Client: The target is an AAA family ATPase from Candidatus Marithrix sp. Canyon 246, possibly a single domain of it: MLKRSIEYILKTALKISPIVLLKGARQVGKSTLAMSLSKNYIVLDDVSTRISAKDDPNRFIQNLEKPICIDEIQKAPELLESLKLYIDKHRKNGDFLITGSANILDMKAAKDTLAGRIIELIISSKLCKLM

The starting nanobody, numbered sequentially like the target, is: QVQLQESGGGLVQAGGSLRLSCAASGSILSKKVLGWYRQAPGKEREQVAGISSRGTSAYADSVKGRFTISRDNDTVYLQMNSLKPEDTAVYYCAAKPKYQVRKRGKYKYWGQGTQVTVSS

In silico complex, binder last:
């Protein structure tokens, strides 16, 4: 079962990493899967939430109830540095499940910021189709 | 408690402009995101734009580049340019606590709304 295998891999990654990044193209079910795995959930497509995140990223991360899923991280990339800073002081595996576009970690700054703190998992539409 | 009063709606031709105003009053407005939602007939209310007391703003993709939100103390403005018939809706001013994530609208405050109608 592909869905159960992906969930198992995600749960395992959350046991060994403070941040797990779930990447994939739009409409591959990233958000639905992320919501099923976390009791706390925010999405940065929400305008008001995005403003709070951009206004003071460090305080925004500090005020979140963990563990949490942060959906569409690419909408507020400012949060990446704040995640690093928070985790460097309060490292706890499984605190953050984040989702993003396929290219969020292709940016040099994002790769440098989260190195050593993140497990990256990619979901392809080819894997979600009936084969 | 927060009270919100919208003004500036009306009828405008496609391609035209309108400026909405929202007078906000109440407690701890500096800790709230102020903004605009809209609801077209038969559709769900959607976020349009928001702004913090520090001037940080964000927009829905559908209005980005055409609408500009600004804030002068406790008055919030929405400058709407290049209006399309699809922008026809009741526009609501809203306030939401900046640092609390809510799953329900329990802490979101609403104005009564102002009608914007864009004719072709």

Consultant: All structures and outcomes here are computed predictions, and none has been confirmed by experiment.

Client: Does A58D/Y99I/V101Y/G105Q improve binding over the starting design, our first reference?

Consultant: Yes, predicted binding improves. In CDR2, Ala58 touches only the target's Ile51, while aspartate adds salt bridges to its Arg50 and Lys54. In CDR3, Ile99 trades the target's Asp56 and Arg59 for Phe60, Asn63 and Leu64, a greasier patch suited to isoleucine. Tyr101 keeps valine's contact with target Ile42, reaches Asn40 and Ile68, and hydrogen-bonds to the Glu65 backbone. Position 105 makes no lasting contact either way. No single change can take the credit, and all four carry forward as the reference.

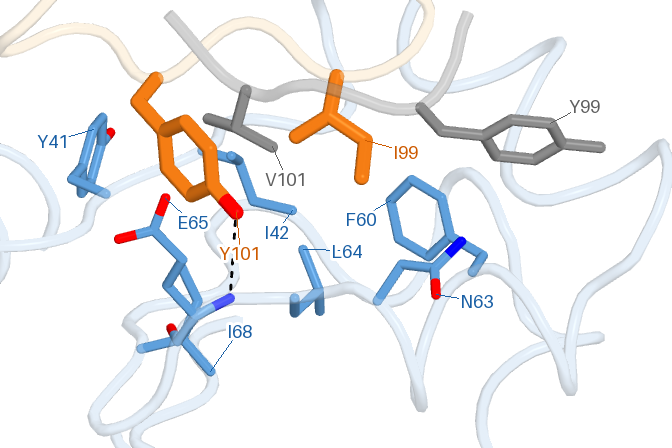
V101Y and Y99I near target Ile42, Phe60, Leu64 and Glu65, with the old binder laid onto the new pose, old side chains gray, new ones orange and target residues blue. In every panel, a dashed line is a polar contact in that particular model; a bond that most other predictions lack is treated as absent in the text.

Client: Does G50Y/S52E/K98R/R104L hold the target more firmly than the reference?

Consultant: No, far less firmly in the prediction. The binder's Ser52 hydrogen-bonds to target Asp55, whereas glutamate puts a negative charge beside that acid. Leu104 gives up arginine's links to target Asn40 and Glu65. Either could be costly. Tyr50 adds contact with the target helix around Ser48, and Arg98 keeps lysine's backbone hydrogen bond to the target's Ser52. The reference stays.

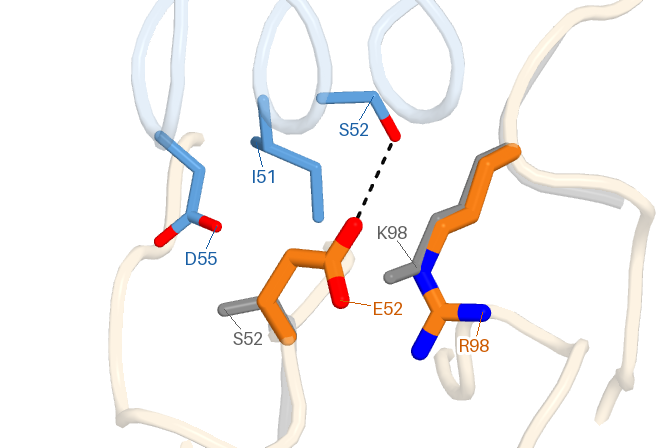
K98R and S52E beside target Ile51, Ser52 and Asp55.

Client: Claim: V33I and the reference bind about equally. True or false?

Consultant: True, as predicted. Valine and isoleucine at this CDR1 position both rest against target Ser48 and Ile51, so the extra carbon finds no new partner. Val33 stays.

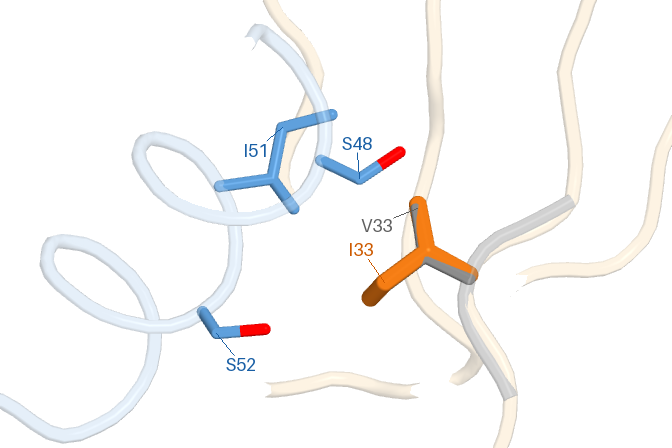
V33I beside target Ser48, Ile51 and Ser52.

Client: What is the binding consequence of K103G?

Consultant: None, by prediction. Lys103 in CDR3 touches target Met35 and hydrogen-bonds to the backbone there and at Ser38. Glycine loses all this, but the binder's Arg102 picks up Met35, which may compensate. Lys103 is kept, though it looks dispensable.

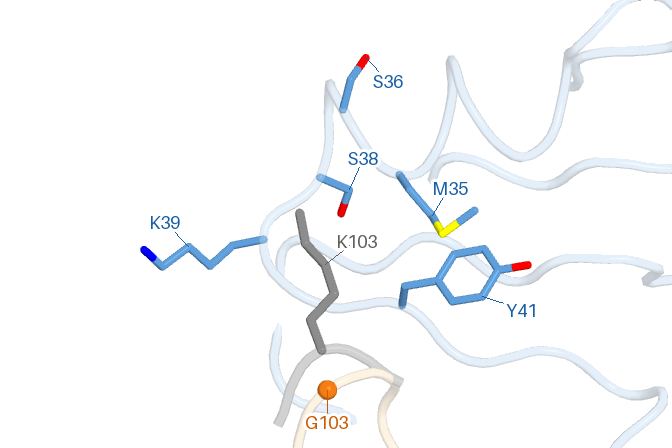
K103G near target Met35, Ser38 and Lys39.

Client: Does Y101W improve on the reference?

Consultant: No, predicted binding declines. Tryptophan lies against target Leu64 and Glu65, abandoning tyrosine's contacts with Asn40, Ile42 and Ile68 and its hydrogen bond to Glu65. The binder's Arg102 also loses its backbone pairing with target Tyr41. The larger ring probably fits poorly and unsettles the loop, so Tyr101 stays.

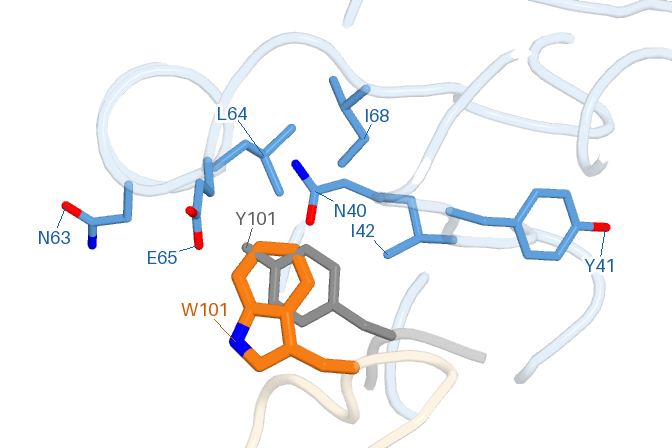
Y101W among target Asn40, Ile42, Leu64, Glu65 and Ile68.

Client: Is the target held more firmly with S52Y/D58V/Y101F/K103G?

Consultant: No, predicted binding is far weaker, and the binder cannot be placed reliably enough to read new contacts. Chemically, Val58 cannot form aspartate's salt bridges, Phe101 lacks tyrosine's hydroxyl, and Tyr52 is bulky where serine meets target Asp55. K103G alone is neutral, so suspicion falls on the others or the combination. Nothing carries forward.

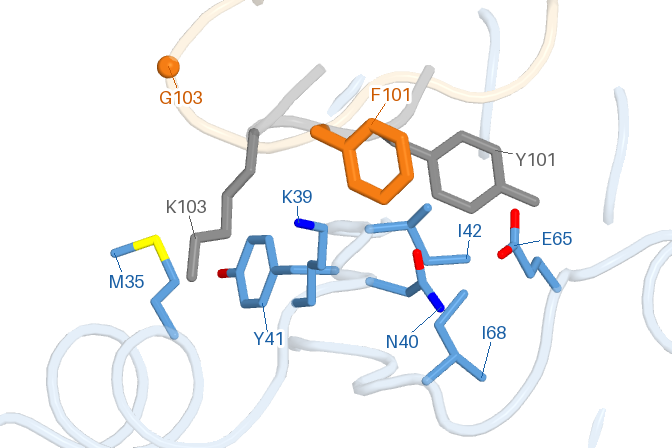
Y101F and K103G with target Met35, Asn40, Ile42, Glu65 and Ile68.

Client: Claim: V33I/S52N/T56I/S57T binds about as well as the reference. True or false?

Consultant: True, the predictions are about level. In the binder, Asn52 preserves serine's hydrogen bond to target Asp55. Ile56 loses threonine's bond to that acid but still touches it, and Arg54 now forms a salt bridge there. Ile33 keeps the same partners, and position 57 remains peripheral. The reference stands.

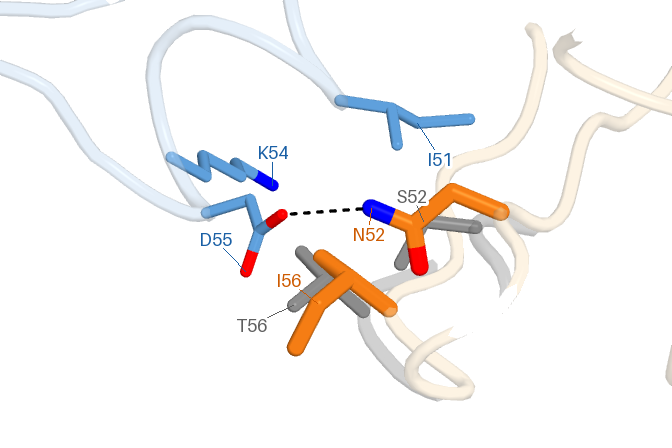
T56I and S52N beside target Ile51, Lys54 and Asp55.

Client: A verdict on the effect of S57A/D58L/Y59S/I99Y?

Consultant: Decline, in the model. Leu58 lies against target Arg50, Ile51 and Lys54 but lacks aspartate's salt bridges, and Ser59 loses the backbone hydrogen bond to Arg50. Tyr99 keeps isoleucine's partners, and position 57 has little contact to lose. The missing charge at 58 is a plausible cause, though it is not isolated. We keep the reference.

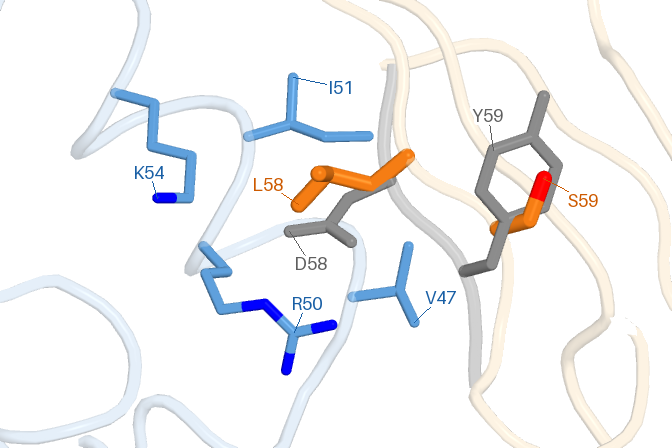
D58L and Y59S near target Val47, Arg50, Ile51 and Lys54.

Client: Does Y59R improve binding?

Consultant: No, predicted binding is on a par. Arginine at this CDR2 position only grazes target Arg50, and Tyr59's backbone hydrogen bond disappears. That bond seems to matter little, which strengthens the suspicion about position 58 in the previous round. Tyr59 stays.

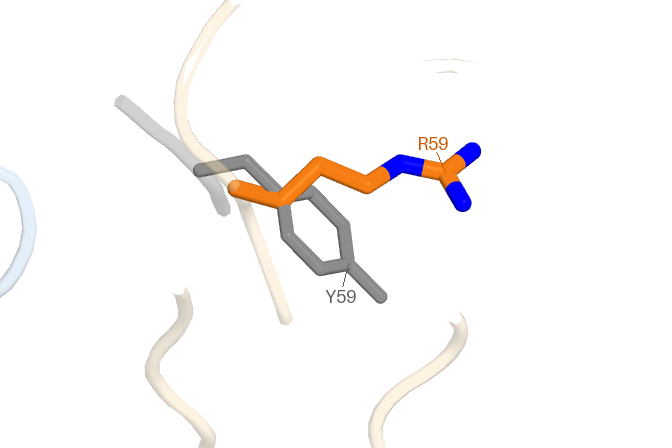
Y59R, with no target residue close enough to be drawn.

Client: Does K96I grip the target more firmly than the reference?

Consultant: Yes, more firmly, as modelled. Lys96 in CDR3 forms a salt bridge with target Asp46 and touches Ser48, and isoleucine keeps only the Ser48 contact. The contacts do not explain the gain. Perhaps a compact nonpolar side chain costs less to shield from water, or steadies the loop. Ile96 joins the reference.

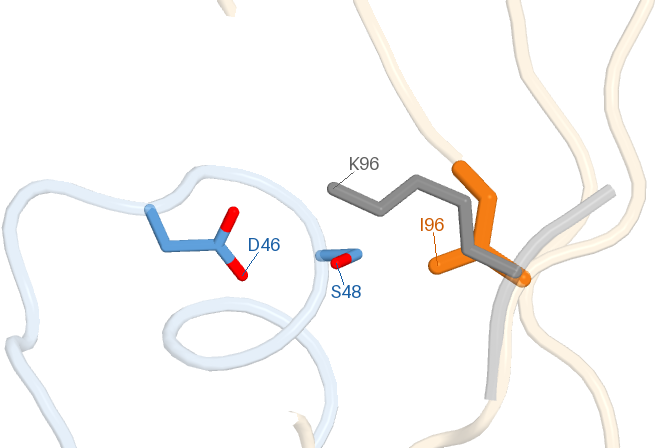
K96I beside target Asp46 and Ser48.

Client: Claim: T56V and this reference bind about equally. True or false?

Consultant: True, by prediction. Valine still touches target Asp55 but loses threonine's hydrogen bond to it and the contacts with Ile51 and Lys54. As with Ile56, the binder's Arg54 gains a salt bridge to Asp55, possibly offsetting the loss. Thr56 stays.

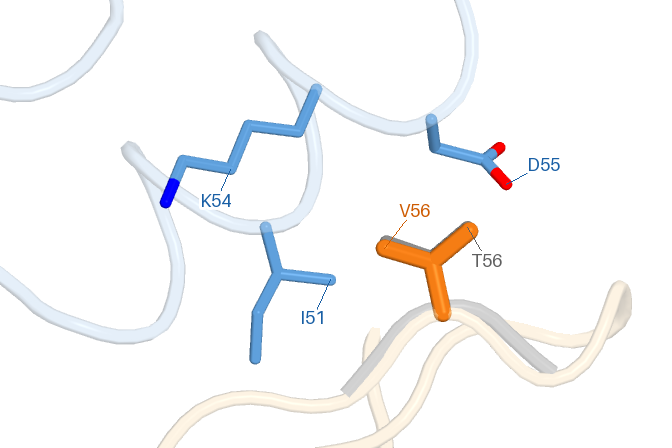
T56V beside target Ile51, Lys54 and Asp55.

Client: What does V33I do now that Ile96 is present?

Consultant: Nothing, the prediction says. Ile33 keeps target Ile51 and loses Ser48, while the binder's framework Gln47 shifts a hydrogen bond from the target's Val47 to Ser48. Val33 is retained.

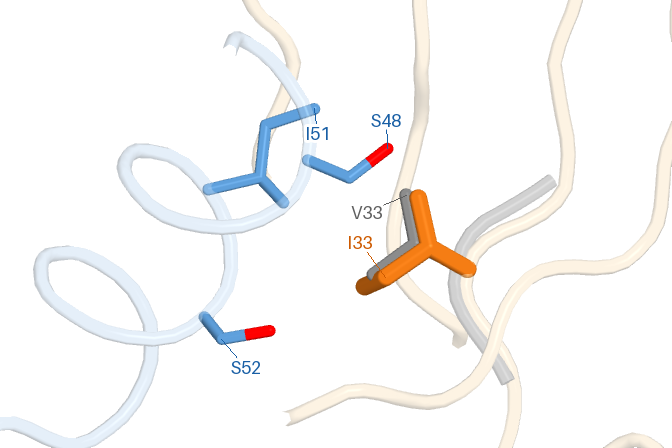
V33I near target Ser48, Ile51 and Ser52.

Client: Does D58Q/I96W/K98G/K103R improve binding?

Consultant: No, predicted binding drops sharply. Gln58 hydrogen-bonds to target Arg50 but forfeits the salt bridges. Trp96 adds a hydrogen bond to target Ser48, Gly98 nearly loses touch with target Ser52, and Arg103 drops lysine's contacts. Lost charge pairing, bulk at 96 and a floppier CDR3 could all contribute. The reference is unchanged.

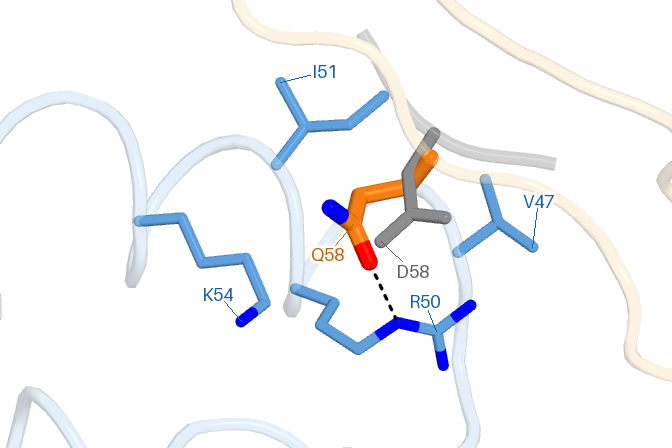
D58Q beside target Val47, Arg50, Ile51 and Lys54.

Client: Is the target bound more firmly with Q100R?

Consultant: No, less firmly in the model. Gln100 only brushes target Tyr41, Ile42 and Thr49, and arginine finds no stable partner. Its CDR3 neighbors lose ground, though: Lys98 its hydrogen bond to target Ser52, Ile99 its contact with Leu64, and Tyr101 its contact with Asn40. The harm is probably indirect, through the loop's shape. Gln100 stays.

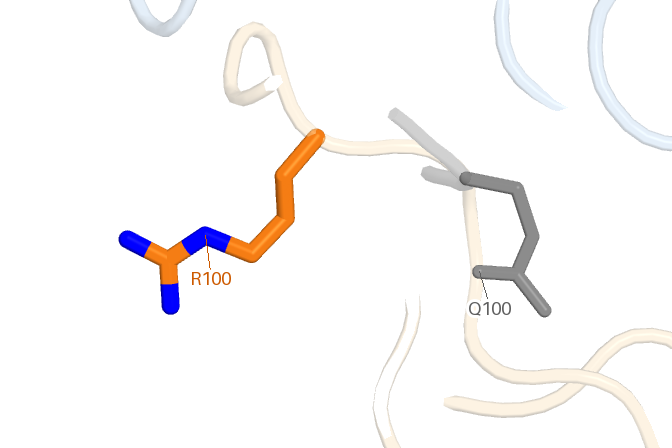
Q100R, with the old binder laid onto the new pose and no target residue close enough to be drawn.

Client: Claim: G50L/R54N/P97E/R102K binds about as well as the reference. True or false?

Consultant: False; it is predicted to bind far worse, and the pose shifts. Leu50 presses on target Val47 and Ile51, which glycine scarcely reaches. Asn54 loses arginine's salt bridge to target Asp56, and Lys102 loses the backbone pairing with Tyr41. Glu97 makes no lasting contact and removes a proline that may brace CDR3. The blame cannot be divided, and none is kept.

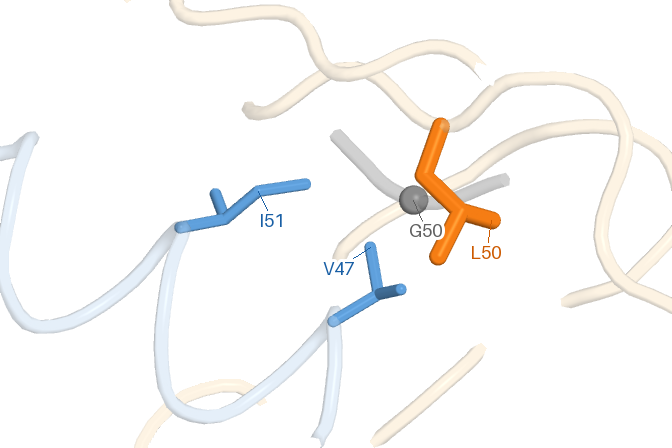
G50L beside target Val47 and Ile51.

Client: Which design is best overall?

Consultant: The one carrying A58D/K96I/Y99I/V101Y/G105Q, predicted to bind far better than the start, with a confidently modelled interface: QVQLQESGGGLVQAGGSLRLSCAASGSILSKKVLGWYRQAPGKEREQVAGISSRGTSDYADSVKGRFTISRDNDTVYLQMNSLKPEDTAVYYCAAIPKIQYRKRQKYKYWGQGTQVTVSS

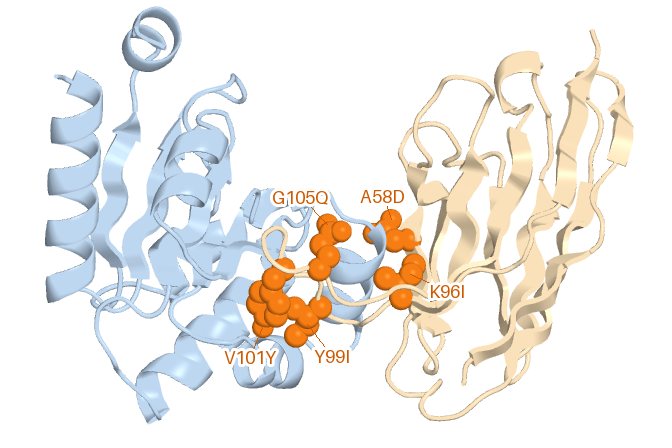
The whole final complex, target pale blue and binder pale orange, with side chains that differ from the start as orange spheres.

Client: What does this target want from a binder?

Consultant: Along the target helix from Val47 to Asp55, the predictions favor an acidic binder residue at 58 facing Arg50 and Lys54, a small polar one at 52 for Asp55, and isoleucine over lysine at 96 beside Ser48. In CDR3, the best design sets Ile99 against target Phe60 and Leu64 and Tyr101 against Ile42 and Ile68, with Arg102 pairing with the Tyr41 backbone and Arg104 bridging to Glu65. Binder positions 33, 56, 59 and 103 tolerate the single changes tried.

The predictions argue against tryptophan at 101 and arginine at 100. Uncharged residues at 58, glutamate at 52 and bulk at 50 also look risky, though that evidence comes only from combined changes.